# Recognition of a bacterial pseudouridine synthase by a minibinder

The target was a bacterial pseudouridine synthase.

Target sequence: MWPIPSSPWASSSWLCPGHARRHPTPRPLPLKRLPPGASAPSRSRRLLSDLRSFVVDEEAEHSRLDVFLQGVCDDLSRSRIQGLIGTAAVRVGGASRKVSYRVRLGDCVEVDVPEAVPLQAVAQDLPLTILHEDADLLVIDKAAGMTVHPAPGSPDGTLVNALLHHCSDLSGVNGVLRPGIVHRLDRDTTGLLMVAKNDHAHRHLAAQLEARTVERRYMALVWGTVREAGVIDAALNRNPKDRLKMAVVRRGGRRAVTHYEPQEELAGFLTRIALRLETGRTHQIRVHALHMGHPVFGDPVYGGRSQVNGIEPKLRPAAQGLLDDLQRQALHAATLGFVHPSTGEQMRFSSDLPADMEQTLSAARELGSG

Starting binder: MEYDEEVGFFIRDPDDGEVFALLRRRTADGEEVTDFLPLPPEFAEYAKNPDDLREAFFEWLRRRRRR

Here is the predicted structure of the unmutated complex.
Amino acid sequence: MWPIPSSPWASSSWLCPGHARRHPTPRPLPLKRLPPGASAPSRSRRLLSDLRSFVVDEEAEHSRLDVFLQGVCDDLSRSRIQGLIGTAAVRVGGASRKVSYRVRLGDCVEVDVPEAVPLQAVAQDLPLTILHEDADLLVIDKAAGMTVHPAPGSPDGTLVNALLHHCSDLSGVNGVLRPGIVHRLDRDTTGLLMVAKNDHAHRHLAAQLEARTVERRYMALVWGTVREAGVIDAALNRNPKDRLKMAVVRRGGRRAVTHYEPQEELAGFLTRIALRLETGRTHQIRVHALHMGHPVFGDPVYGGRSQVNGIEPKLRPAAQGLLDDLQRQALHAATLGFVHPSTGEQMRFSSDLPADMEQTLSAARELGSG
Amino acid sequence: MEYDEEVGFFIRDPDDGEVFALLRRRTADGEEVTDFLPLPPEFAEYAKNPDDLREAFFEWLRRRRRR
């Protein structure tokens, strides 16, 4: 429900038509609903927008445009407001202005706020490999190809869709959807996740993640030779040149720390490594592996499919052959450990390498033996 | 907007505060459906406590309804 419904707005008392004080009239969702993801183009549904109008008074005169808008739009961050100004979604007297424009008495400031539209989350009977389930939690072994939650590019077929189905079959719960905590696993990363099924488990598992007491161990194949254990302590943020990617940044990033230990050198161009996370940022292992010069083998986004020409020429046909047989990053969440929220028991789960990584590993071993 | 007062939440990572609401509503035909709604980033501060998150969500929703 965005914007909010029901209060009748007072008659227009401002030079700009519209709304009692600072609150826009709430609007219901579009009158006729389409199936989720059915609008074309899907991104344009964010252009169903909340149009707002404000008239600058004496108290606000000479304020920066972004500061003025922050003062009258208590539901928008300053960063969001600056983005709206930069895309010409904000107009002053019908004209676009810079974020630093100083507003003048009587200026009519119009803001077009694109609203996120809810996606219909369909309960779907999708295969889940559940290793453990009780009243408090689930432990799942996620397959490659499943994204965690609905988004415009993946409106269904997600873990959320499977959980909605699974939880409804357990005759759960008084009509309130169960809270879930999952750690980050990318669409094509496989392995272990935990999911909280109630508020007590939610609080307890969140506290363990914050305290860094959850054991999260990964197995990966990386390009090159890694001979010594180490730590990658390098902050991450979205890549400024490609907002769909993450990057190591010097400033303004979120702390990200990955511990790694080489387990096996393979075929003269790969290493199997074990990894342990202190933090679990988006794409963290994949970006950190690239940052240390050893991209995850097969990774289509972070350099894992473009290393063949950098190895010894005699090894290149073998490397290309392994890549041809692996269609994703060679990355698996192999171990998950935590304290059970109700019983206090130390829980620990393991997941074997999935078939595609096991086949790659076996093939790489054969290359080295001969 | 005809959502029930009941809401579920999905927290992808409580450290990063990626919070989504799962909202049940009835269509005009009487069918129950669930909507998945990404919440604004300021909900990050509530991601670790579901009672605070629920209270903050309904307070936020009430403010928007007055608009």

All structures here were modeled, so every effect on binding is a prediction rather than a measurement.

## The first strand

The first mutant carried Arg12→Leu in the binder's first strand. The arginine had rested against target Val148, near the like charge of target Arg184. The mutant scored about level with the starting design, which remained the running best. In a shifted pose, Leu12 formed a backbone hydrogen bond with target Ile181 and leaned on target His202, while binder Phe9 lost its backbone bond to target Gly180. Gains and losses may have cancelled.

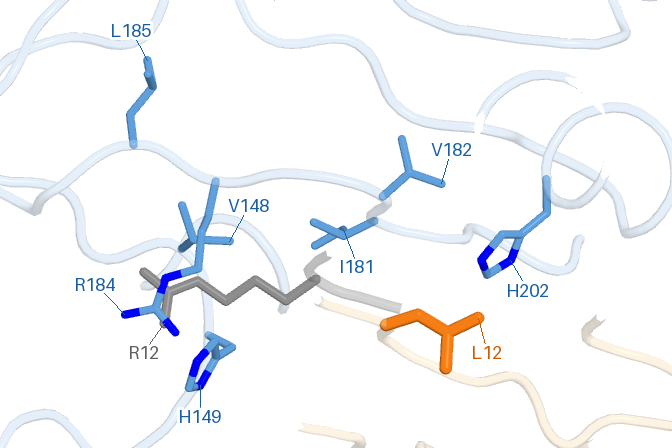
Arg12→Leu, with the old side chain in gray, the new one in orange and target residues, including Val148, Ile181, Arg184 and His202, in blue. Dashes in these pictures mark polar contacts in a single prediction; the discussion ignores those that don't recur across predictions.

## The second helix and the N-terminal loop

Arg63→Leu replaced a residue of the binder's second helix that only grazed target Asp74. The predicted effect was negative. Leu63 found no lasting partner, and as the pose moved, binder Asp16 lost its salt bridge to target Arg254. A positive charge near the target's aspartate may have mattered despite the light contact.

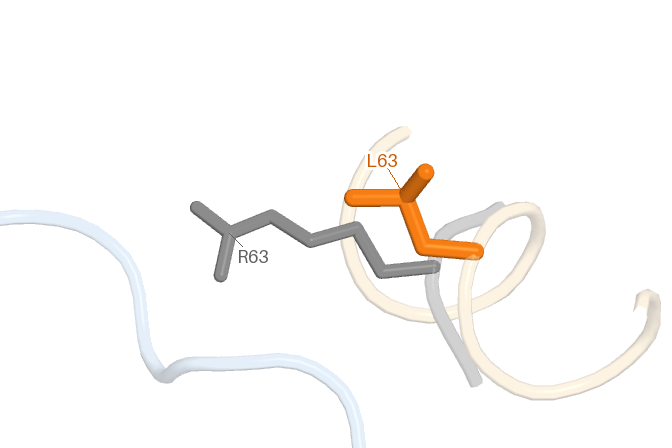
Arg63→Leu, with the old binder superimposed on the new pose.

In the loop before the binder's first strand, Gly8→Leu added a side chain where glycine had brushed target Leu177. This mutant scored below the running best. Leu8 made only glancing contact with target Leu164, Leu177, Arg178 and Pro179, and binder Phe10 came away from target Val148 and Val160. The leucine probably disturbed the loop without finding a pocket.

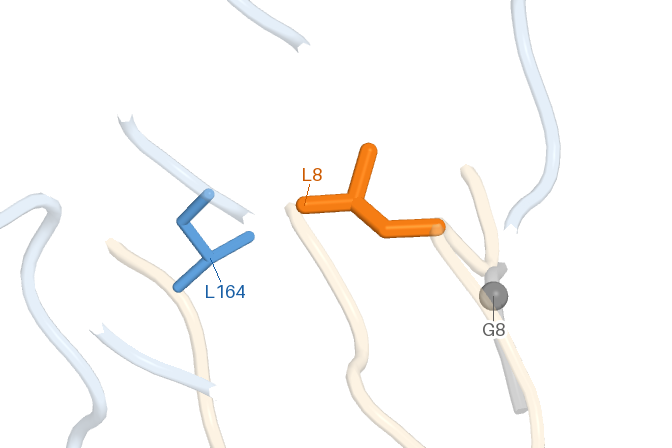
Gly8→Leu near target Leu164, with the old binder superimposed on the new pose.

Arg64→Glu reversed the charge of a second-helix residue that had formed a salt bridge with target Glu115. The change was predicted to destabilize the complex. The bridge disappeared, and Glu64 hydrogen-bonded to target Ser12 in an altered pose, apparently a poor exchange.

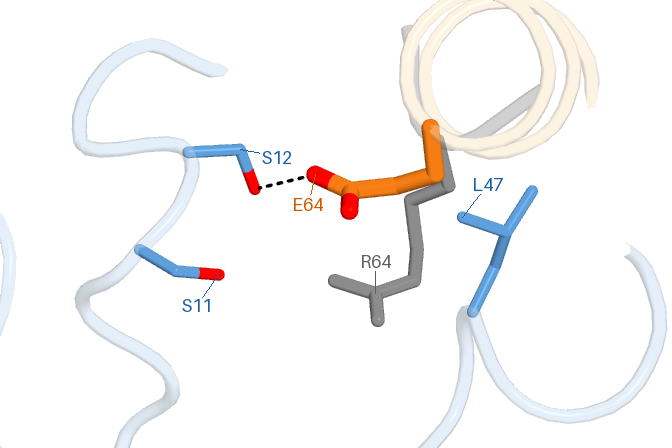
Arg64→Glu with target Ser11, Ser12 and Leu47, the old binder overlaid on the new pose.

Arg64→Phe put an aromatic ring in place of the same partner of target Glu115. It scored below the running best. Phe64 only skimmed target Arg46, which suggested that the ring offered little in return for the lost ion pair.

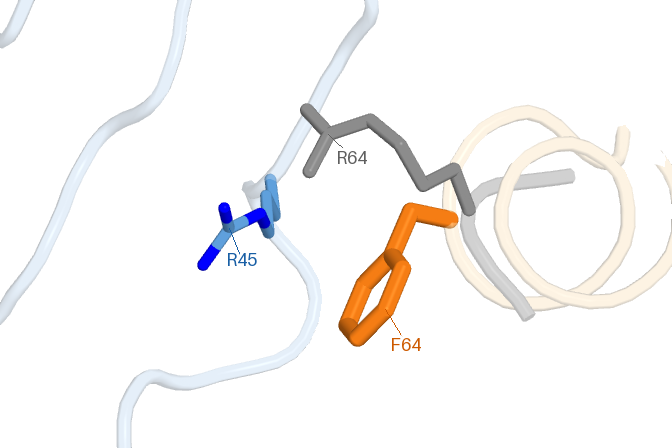
Arg64→Phe near target Arg45, the old binder overlaid on the new pose.

In the binder's N-terminal loop, Glu6→Phe replaced a residue in faint contact with target Gly175. The predicted effect was strongly negative. The mutant could not be placed reliably on the target, so no contacts were available to explain the loss.

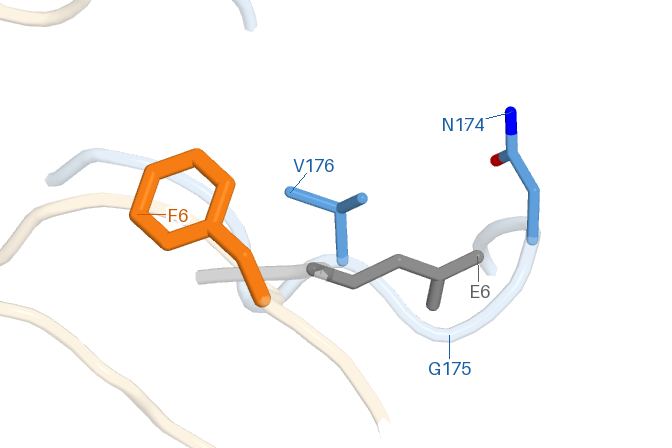
Glu6→Phe laid onto the earlier design's pose, beside target Asn174, Gly175 and Val176.

Arg63→Glu introduced an acid where the second helix had lightly touched target Asp74. The mutant scored below the running best, still the starting design. Like leucine at this position, Glu63 held no steady contact, and the pose shifted. Removal of the positive charge, common to both mutants, was a likelier cause than repulsion alone.

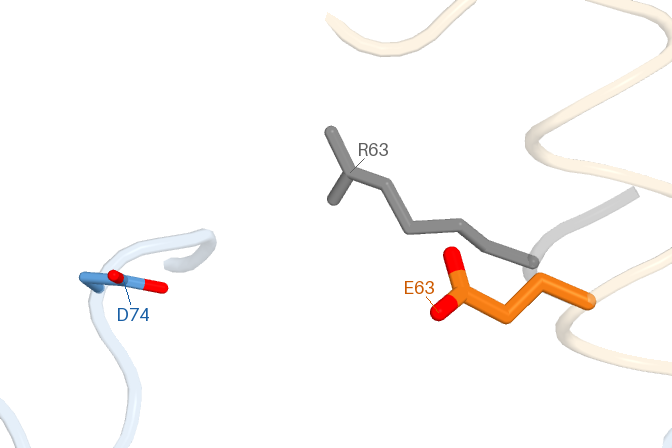
Arg63→Glu beside target Asp74.

## The surface around target Arg184

Asp13→Met changed a first-strand residue that had lain against target Arg184 and formed a salt bridge with it. The change was predicted to stabilize the complex, and this mutant became the running best. Met13 stretched along target Ile181, Val182, His183 and Arg184. As the pose adjusted, binder Phe9 traded its backbone bond for packing against target Arg178, Gly180 and Asn198, and binder Phe10 left target Val148 and Val160. A flexible, nonpolar side chain plausibly suited this partly hydrophobic stretch better than a short acid, which is costly to strip of water.

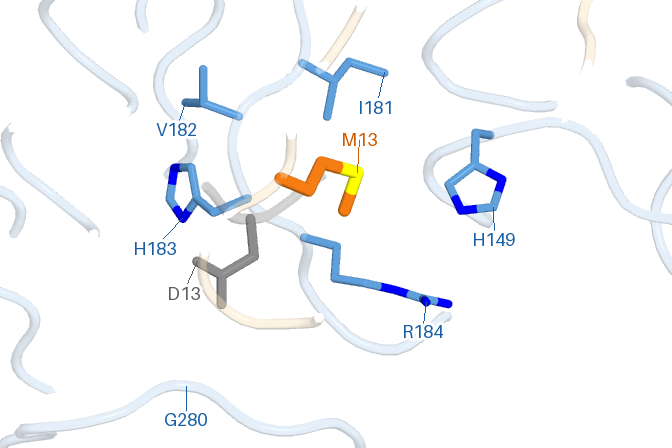
Asp13→Met among target His149, Ile181, Val182, His183 and Arg184.

## The second helix beside target Glu115

With Met13 retained, Arg64→Leu removed an arginine that now bridged to target Asp50 and Glu115 but also sat near the like charge of target Arg52. The predicted effect was roughly neutral, and the change was not kept. Leu64 made only slight contact with target Leu47. The salt bridges were therefore dispensable in this background, perhaps because some repulsion left with them, and a lost bridge may not fully explain the earlier glutamate and phenylalanine results.

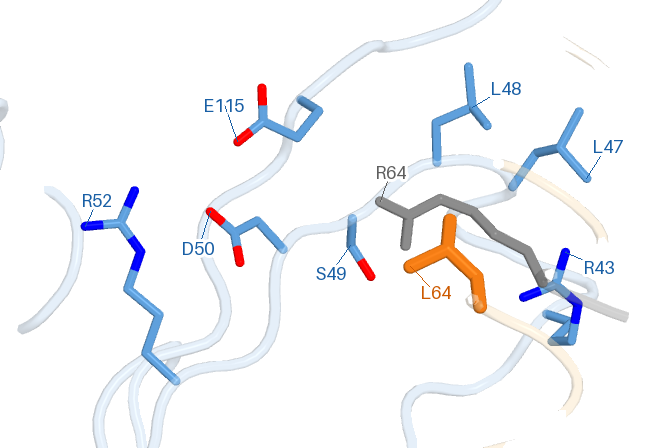
Arg64→Leu with target Leu47, Asp50, Arg52 and Glu115.

## The first strand and the loop leading into it

Phe10→Trp enlarged a first-strand ring that, in the running best, scarcely reached target His202. The mutant scored below that design. Trp10 made backbone hydrogen bonds with target Pro179 and Ile181, but neighboring binder Phe9 lost its packing against target Arg178, Gly180 and Asn198. The larger ring seemed to reposition the strand at its neighbor's expense.

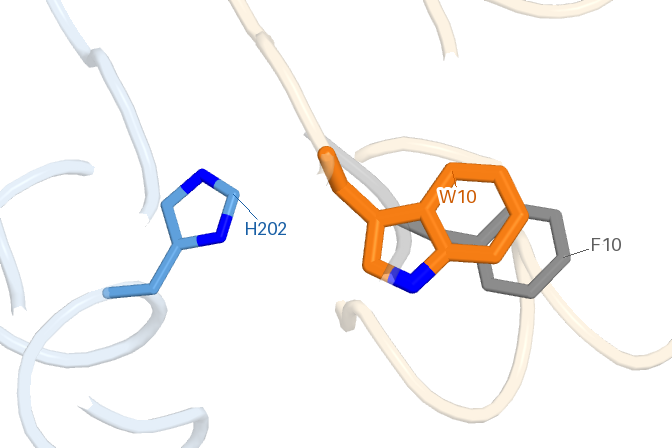
Phe10→Trp near target His202.

Gly8→Pro altered the binder's loop glycine, which by now had no persistent contact with the target. The predicted effect was positive, and the mutant, carrying Pro8 and Met13, became the running best. Pro8 also lacked a steady partner, but binder Met1 settled against target Pro118 and binder Met13 reached target His149. Proline restricts the backbone as leucine cannot, so it may have held the loop in a useful shape, although the two were tried in different backgrounds.

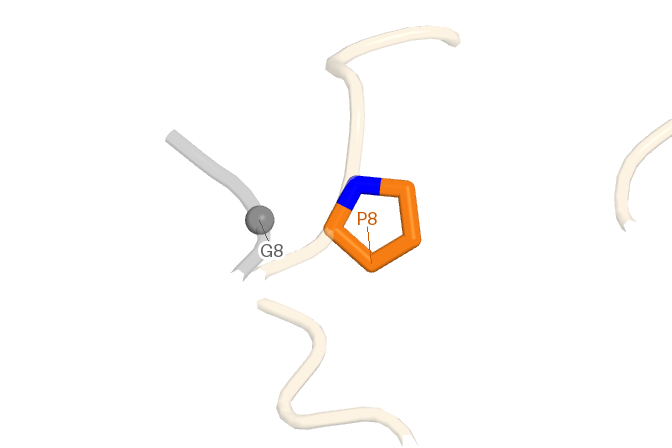
Gly8→Pro in the binder.

Phe10→Trp was then made alongside Pro8 and Met13, where the phenylalanine again only brushed target His202. It scored far below the running best. Trp10 grazed target Pro179, Gly180, Ile181 and His202. Binder Met1 lost target Pro118, binder Phe9 lost target Asp199, and binder Arg12 exchanged its hydrogen bond to target His202 for one to target Ile181. In both backgrounds, the extra bulk appeared to unsettle the surrounding contacts.

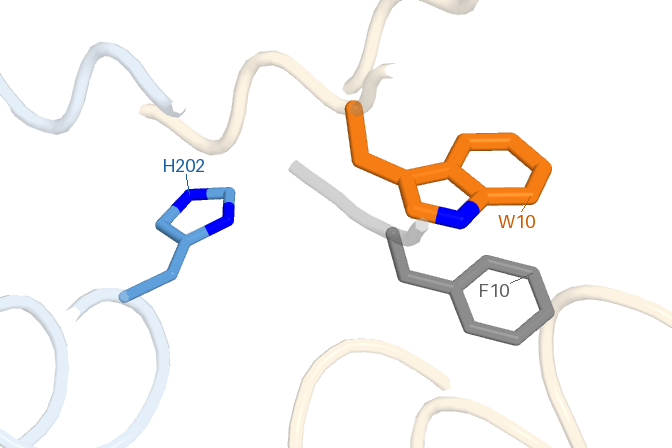
Phe10→Trp beside target His202.

## The third strand, connecting loops and second helix

Asn49→Asp added a charge between the binder's helices, where the asparagine had no regular target partner. The mutant scored about the same as the running best and was not carried forward. Asp49 likewise made no steady contact, which probably explained the tolerance, although binder Met1 slipped off target Pro118.

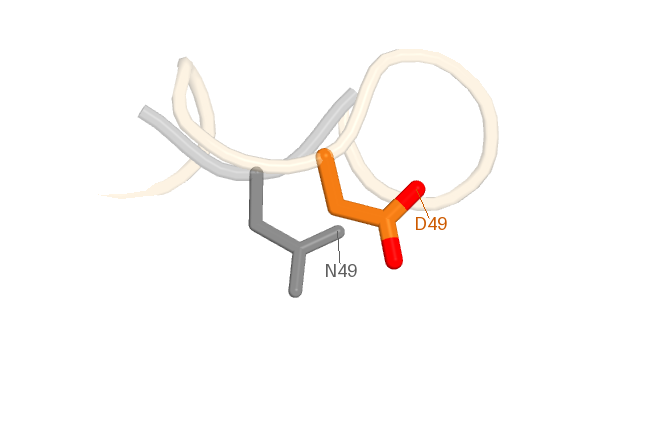
Asn49→Asp in the binder.

On the binder's third strand, Asp35→Tyr replaced a residue resting on target Pro118. Predicted stability was essentially unchanged, and the running best stood. Tyr35 lay against target Gln120 instead, binder Glu42 gained a hydrogen bond to target Ser77, and binder Arg64 lost its packing against target Glu115. The result looked like an even trade.

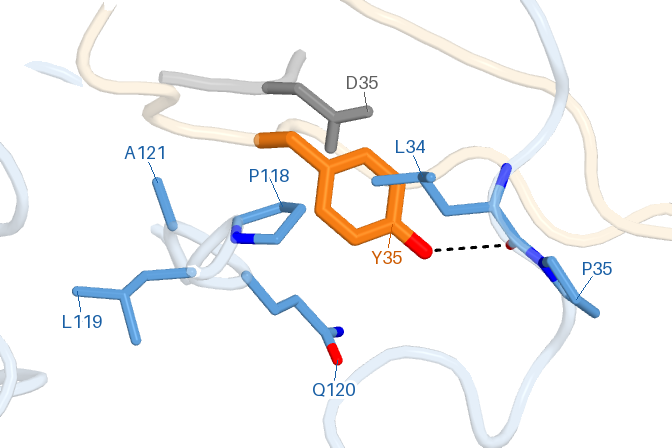
Asp35→Tyr with target Pro118, Leu119, Gln120 and Ala121.

Pro14→Tyr changed the loop residue just after binder Met13, where proline had nestled against Ala206, Leu209 and Glu210 of a target helix. The change was predicted to destabilize the complex severely. No dependable pose emerged, leaving the cause uncertain: tyrosine may have been too large for the site, or the turn may have needed proline's rigidity.

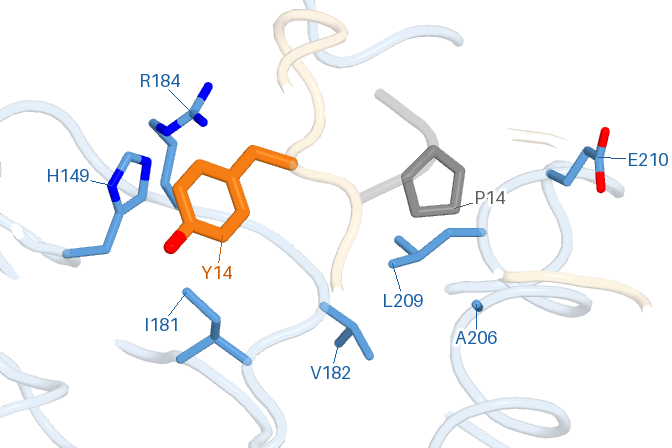
Pro14→Tyr laid onto the earlier design's pose, with target Ile181, Ala206, Leu209 and Glu210.

Arg62→Leu replaced a second-helix arginine that had no sustained contact with the target. The predicted effect was about neutral, and the arginine stayed. Leu62 was equally unengaged, although binder Phe9 gained contact with target Pro179. Unlike binder Arg63, this position seemed able to spare its charge.

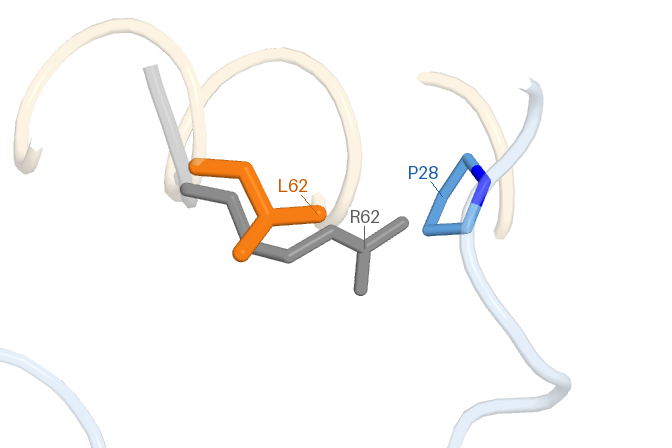
Arg62→Leu near target Pro28, with the old binder superimposed on the new pose.

## The interface as a whole

The best design overall combined Gly8→Pro with Asp13→Met. It scored far above the starting binder, and its interface was predicted with confidence.

Final binder: MEYDEEVPFFIRMPDDGEVFALLRRRTADGEEVTDFLPLPPEFAEYAKNPDDLREAFFEWLRRRRRR

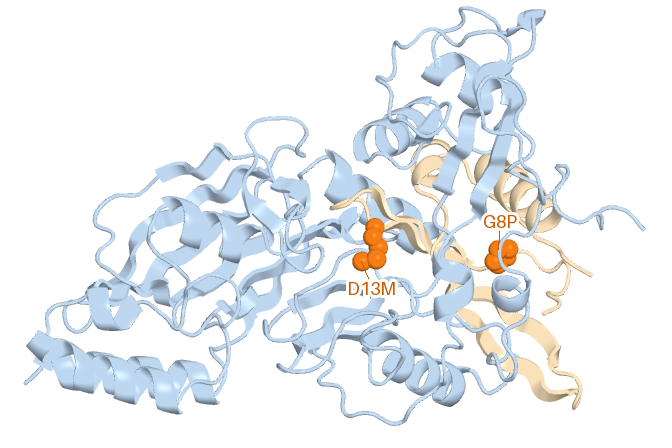
The final complex, with the target in pale blue, the binder in pale orange and the side chains from Gly8→Pro and Asp13→Met as orange spheres.

The predictions favored a flexible, nonpolar side chain at binder position 13, spanning target His149 and Ile181 to Arg184. They also favored proline at position 14, against the target helix, and at position 8, probably for loop shape.

Other contacts in the final model went untested by any change. Binder Phe9 and Ile11 supplied nonpolar packing around target Gly180 and Ile181, and binder Phe20 and Phe36 set aromatic rings against target His149. The backbones of binder Thr34 and Phe36 paired with target Ala121 and Leu119. Binder acids met target arginines, Asp15 with Arg216, Asp16 and Glu18 with Arg184, and Glu42 with Arg80, while binder Lys48 paired with target Glu210.

The predictions disfavored added bulk in and around the binder's first strand, namely phenylalanine at 6, leucine at 8, tryptophan at 10 and tyrosine at 14. They supported keeping arginine at 63 and avoiding glutamate or phenylalanine at 64, where leucine was tolerated alongside Met13. Positions 12, 35, 49 and 62 each accepted the one change tried, with no clear predicted gain.